Fitting a helical minibinder to an ImmA/IrrE family metallo-endopeptidase

A surface that mixes aromatic and aliphatic side chains with lysines and exposed backbone poses a double problem: a partner must cover the nonpolar groups while replacing the hydrogen bonds that the polar ones make with water. A patch of strands and loops on an ImmA/IrrE family metallo-endopeptidase from Cytobacillus is such a surface, and its partner here is a helical minibinder of 94 residues.

Target sequence: MNVQVIEWNYPKEVFGVYKYHKRSKYILINSNLPSKTKKFVCGHELGHSTSHPRINTMFLKSKTLYSKDKLEREANEFSLSLLLHGCNFPEYKDINHLCSEHGIPHELSYLIKKFY

Starting binder: SLSPEEEEKLERVAELVLKYLDLDADPESMERVIKAVEEVFSEIISPEESREAIRRLRGILERGKEAFERGDQKAIMEAFEEYKRLQEEVRRRN

All structures and outcomes described here are computed predictions, untested by experiment. Each variant is built on the running best, initially the starting binder, and compared with it.

The first variant changes binder Glu15 to Ala and Asp22 to Leu, both in helix 1. Glu15 forms a salt bridge with target Lys63, while Asp22 pairs with target Lys19 and hydrogen-bonds to Tyr10. The result is a predicted loss. No reliable bound arrangement emerges, perhaps because both salt bridges are gone and leucine offers those polar groups nothing in return.

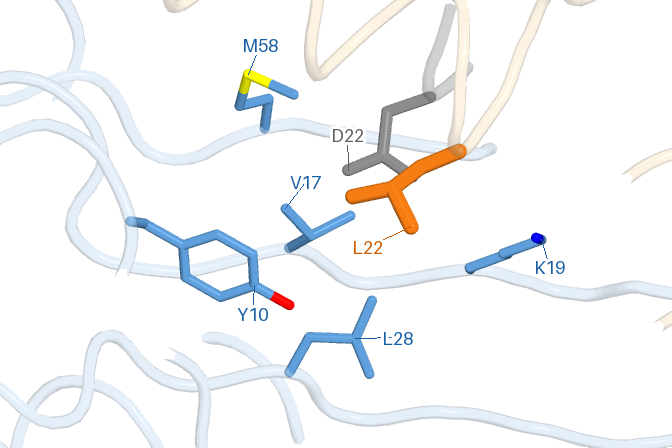
Asp22 to Leu near target Tyr10 and Lys19, with the old side chain gray, the new one orange and target residues blue. In every panel, a dashed line is a polar contact in that particular model; the text goes by what most predictions agree on, which may be fewer bonds.

The next variant combines Glu15 to Ala with Asp22 to Gln, replacing the same two partners of target Lys63 and Lys19. The modelled interaction gets stronger, and this becomes the running best. The binder shifts: Gln22 hydrogen-bonds to target Lys19, including through backbone, and lies against Leu28, while binder Glu11 and Ala14 reach target Lys12 and Pro11, respectively. Since both variants carry Ala15, glutamine evidently suits position 22 better than leucine, probably through its amide. The gain over the start, however, belongs to the pair.

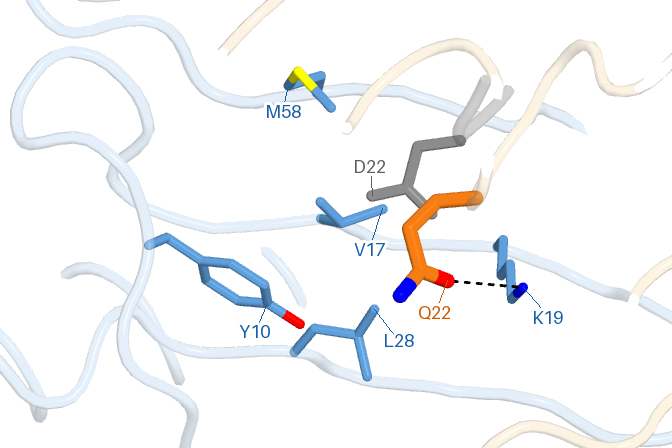
Asp22 to Gln, with target Tyr10, Lys19 and Leu28.

Binder Leu23 now rests against target Lys19 and Asn56, and Phe68 in helix 3 meets target His21 through packing and a backbone hydrogen bond. Changing Leu23 to Phe and Phe68 to Leu is predicted to impair binding. Phe23 additionally reaches target Val17, Thr57 and Met58, but Leu68 only grazes His21. Either crowding at position 23 or the lost hold on His21 could be responsible.

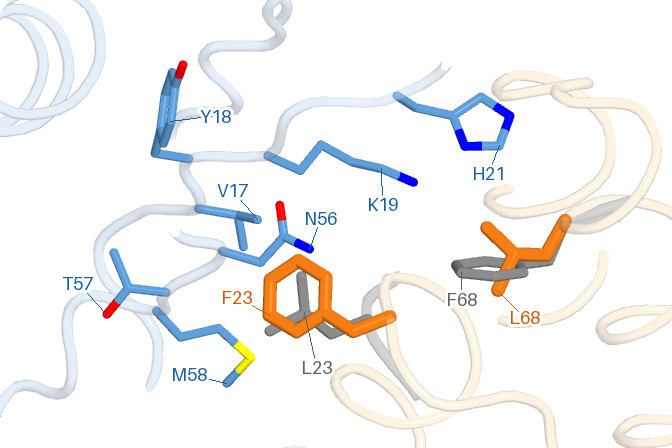
Leu23 to Phe and Phe68 to Leu, with target Lys19, His21, Asn56 and Met58.

Glu11 in binder helix 1 lies along target Lys12 and hydrogen-bonds to its backbone. Glu11 to Tyr brings a large predicted loss. The binder can no longer be placed with confidence, which suggests that a bulky phenol is a poor replacement for the carboxylate beside this loop.

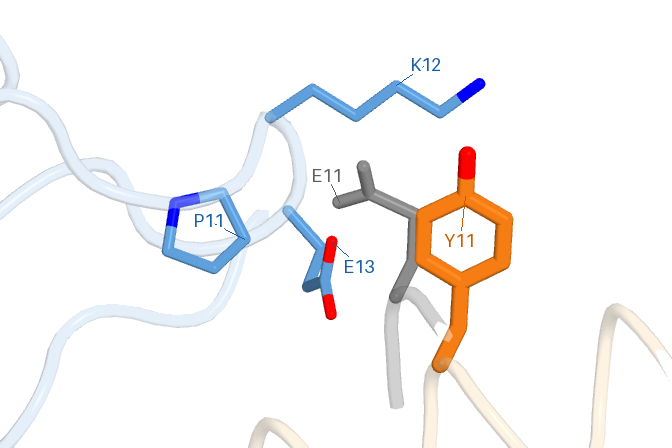
Glu11 to Tyr beside target Pro11, Lys12 and Glu13.

In binder helix 4, Gln73 hydrogen-bonds to target Lys19 and leans on Tyr26. Gln73 to Tyr is predicted to be severely damaging. The complex becomes ill-defined, possibly because the rigid ring cannot reproduce the amide's approach to the lysine.

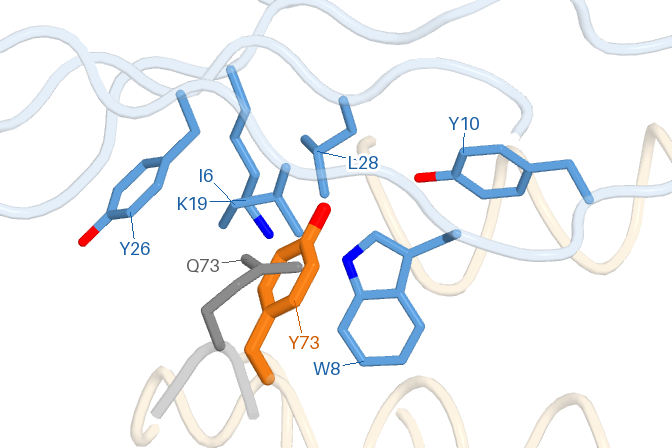
Gln73 to Tyr among target Trp8, Lys19, Tyr26 and Leu28.

Leu18 to Lys alters a helix 1 residue that nestles among target Tyr10, Val14 and Met58. The modelled interaction gets much weaker, and no dependable structure results. The likely cost is that of stripping water from a charged group in a largely nonpolar patch.

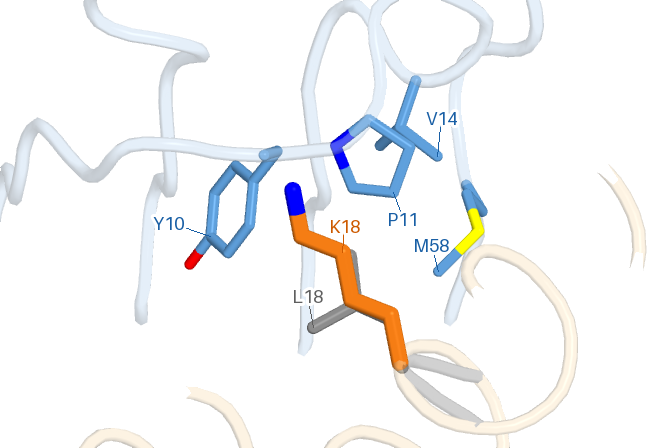
Leu18 to Lys, overlaid on the earlier design's pose, with target Tyr10, Val14 and Met58.

Leu23 to Ala shortens the binder side chain that touches target Lys19 and Asn56. This is predicted to be strongly deleterious. The binder's placement becomes uncertain, presumably because a methyl group cannot fill the space that leucine occupies.

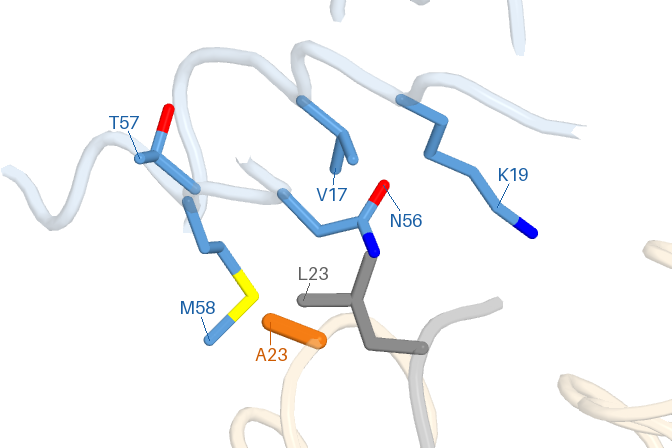
Leu23 to Ala, with target Lys19, Asn56 and Met58.

Ala14 to Leu enlarges the helix 1 residue lying against target Pro11. A predicted loss follows. Leu14 still touches the proline, but contacts rearrange elsewhere: some form, while binder Glu11 loses its hydrogen bond to target Lys12 and Gln22 leaves target Leu28. The added bulk probably nudges the helix out of position.

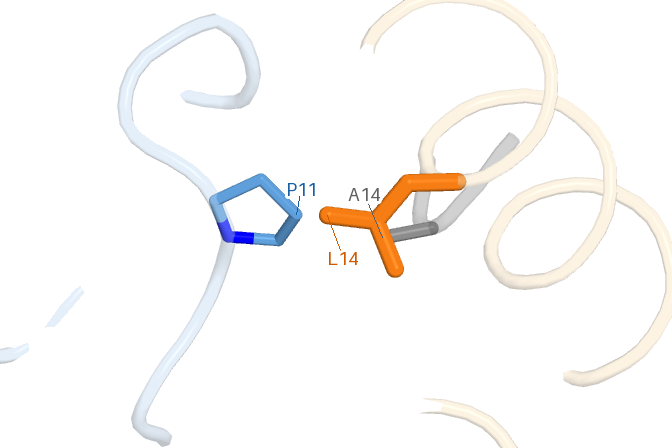
Ala14 to Leu against target Pro11.

Another variant joins Ala15 to Ser with Leu23 to Phe. Binder Ala15 only brushes target Pro11 and Val14, whereas Leu23 contacts target Lys19 and Asn56. The modelled interaction gets weaker. Ser15 makes little contact and Phe23 again spreads across more of the target, while binder Glu11 loses its hydrogen bond. Both Phe23 variants separate Gln22 from target Leu28, hinting that the ring is too large, although neither tests it alone.

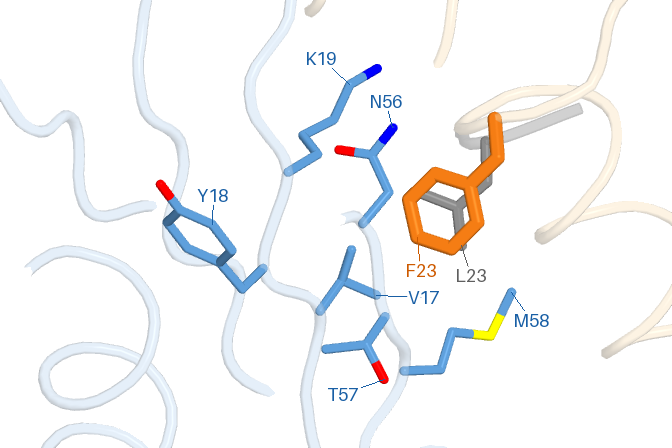
Leu23 to Phe, with target Val17, Lys19, Asn56, Thr57 and Met58.

Phe80 in binder helix 4 covers target Tyr10 and Pro11. Phe80 to Ala is predicted to be neutral, and the running best keeps phenylalanine. In the variant, Ala80 and binder Lys84 both settle against target Trp8, which may offset the missing ring.

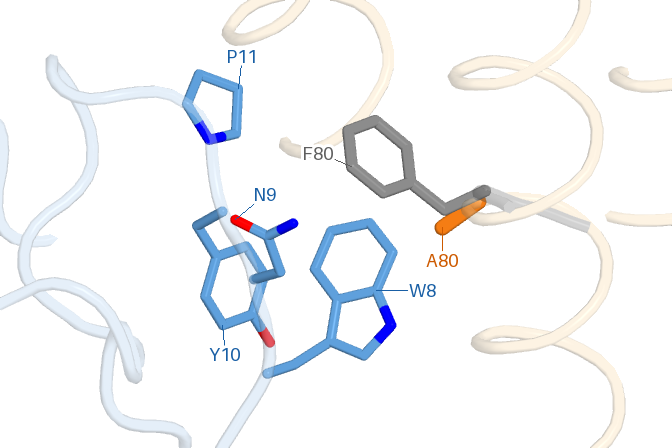
Phe80 to Ala near target Trp8, Tyr10 and Pro11.

Ala14 to Asp and Gln73 to Arg together replace the binder's contact with target Pro11 and its partner for target Lys19 and Tyr26. The pair is predicted to impair binding greatly, leaving no trustworthy model of the complex. A carboxylate against proline and a positive charge beside lysine are both plausible causes, and their effects cannot be separated.

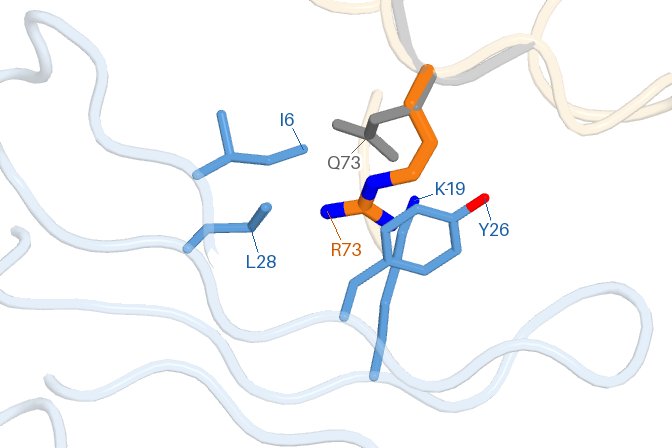
Gln73 to Arg, overlaid on the earlier design's pose, with target Lys19 and Tyr26.

Glu69 in binder helix 3 makes a backbone hydrogen bond to target Lys22. Glu69 to Tyr is predicted to be tolerated, without benefit, and is not carried forward. Tyr69 makes the same bond, as expected of a contact that needs no particular side chain.

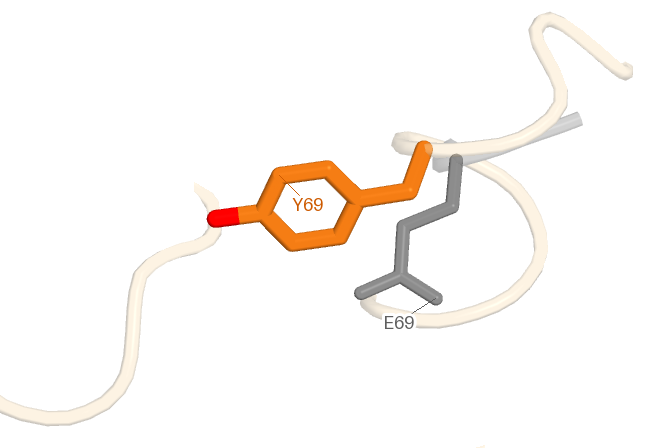
Glu69 to Tyr, with no target residue close enough to be drawn.

The binder's own Lys19, in helix 1, lies against target Met58. With Lys19 to Ile, the predicted loss is large and no clear docking remains. A flexible chain may fit the methionine better than a branched one, which also favors helices less, but this contact alone hardly explains so large an effect.

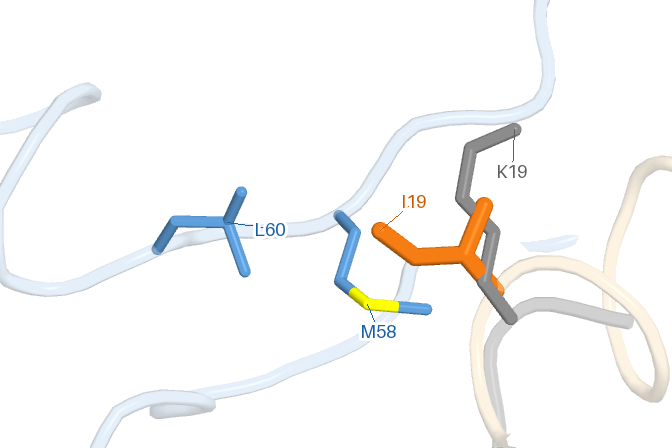
Binder Lys19 to Ile, with target Met58 and Leu60.

Met77 to His changes a helix 4 residue that touches target Trp8. The substitution is predicted to be beneficial and enters the running best. His77 keeps that contact and adds packing and a hydrogen bond with target Tyr10. A flat, polar ring seems well matched to these aromatic neighbors.

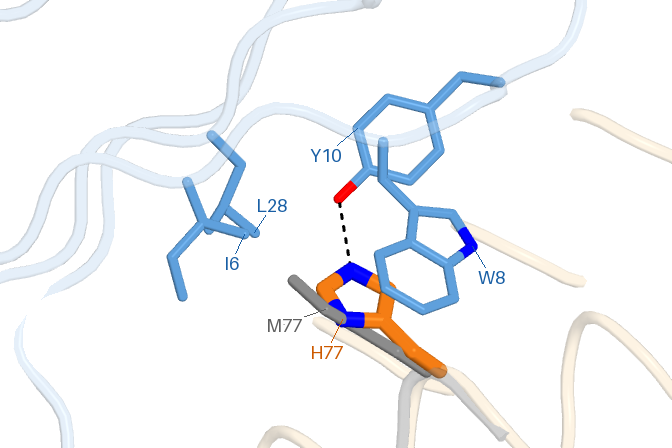
Met77 to His beside target Trp8 and Tyr10.

Gln73 to Gly removes the binder side chain that meets target Lys19 and Tyr26. The modelled interaction gets far weaker, with no convincing bound structure. Glycine can make neither side-chain contact and may also loosen the helix. Taken with the tyrosine result, this suggests that the site needs glutamine's particular reach and polarity.

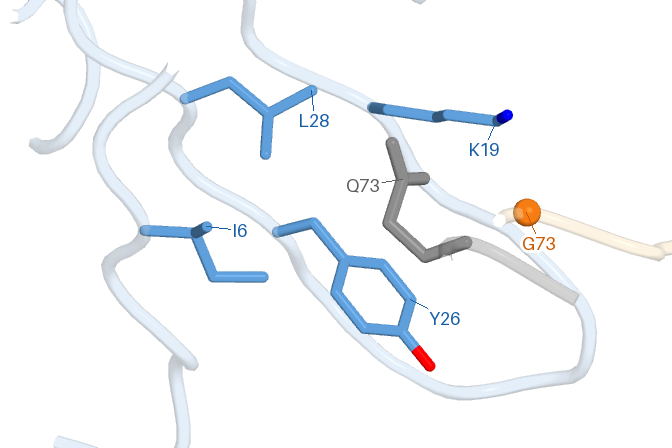
Gln73 to Gly, with target Lys19, Tyr26 and Leu28.

Phe80 to Trp enlarges the binder ring over target Tyr10 and Pro11. It yields a predicted gain and is carried forward. Trp80 retains the packing and hydrogen-bonds to the backbone of target Asn9. Since alanine is tolerated here in the earlier background, the advantage probably owes more to the indole NH than to bulk alone.

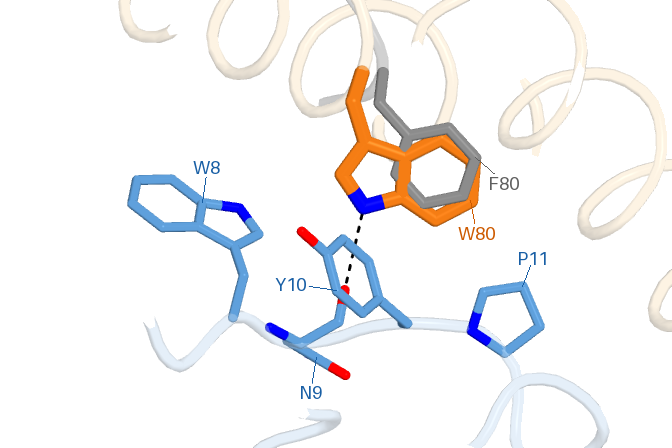
Phe80 to Trp, with target Asn9, Tyr10 and Pro11.

Phe68 to Leu is next paired with Gly71 to Gln. Binder Phe68 holds target His21, while Gly71, in the adjoining loop, skims target His21, Lys22 and Tyr26. The combination is predicted to be highly damaging. Leu68 loses His21, and Gln71 packs against His21 and Tyr26 and hydrogen-bonds to target Lys19. Meanwhile binder Gln73 loses its bond to that lysine, and Glu69 its bond to target Lys22. Gln71 may displace better contacts, though Leu68 also appears in an earlier predicted loss and could contribute.

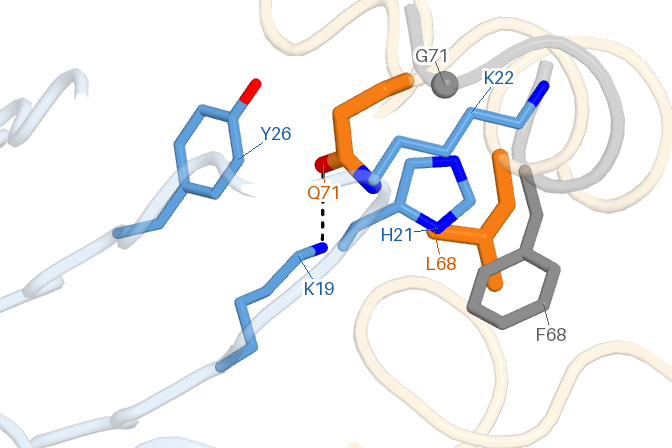
Gly71 to Gln and Phe68 to Leu, with target Lys19, His21, Lys22 and Tyr26.

The best design overall carries Glu15 to Ala, Asp22 to Gln, Met77 to His and Phe80 to Trp. It shows a large predicted gain over the start, and its interface is modelled with confidence.

Final binder: SLSPEEEEKLERVAALVLKYLQLDADPESMERVIKAVEEVFSEIISPEESREAIRRLRGILERGKEAFERGDQKAIHEAWEEYKRLQEEVRRRN

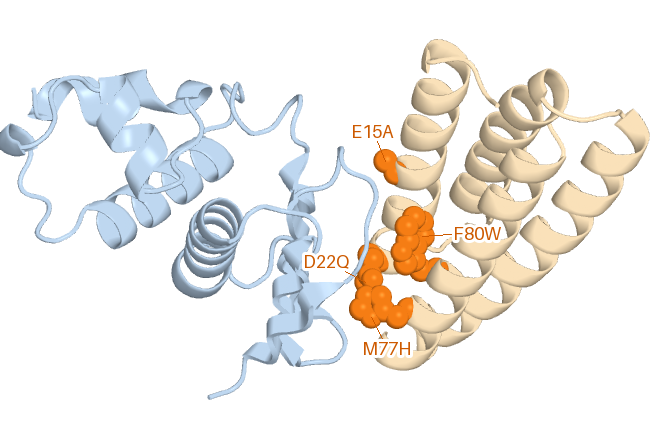
The final complex, with the target pale blue, the binder pale orange and the side chains that differ from the start as orange spheres.

The predictions favor a binder that engages this target mainly through helices 1 and 4. In helix 1 they favor glutamate at 11 for the target's Lys12 backbone, a small residue at 14 against Pro11, leucines at 18 and 23, and lysine at 19 along target Met58. Glutamines at 22 and 73 share target Lys19, the former favored in company with Ala15. In helix 4, rings that also hydrogen-bond, His77 and Trp80, suit the target stretch from Trp8 to Pro11. Binder Phe68 and Gly71 are best kept together near target His21, whereas position 69 appears permissive. The predictions argue against charge at 18, added bulk at 11, 14 or 73, isoleucine at 19, leucine at 22, and truncation at 23 or 73. They reward new contacts most reliably when the existing hydrogen bonds stay in place.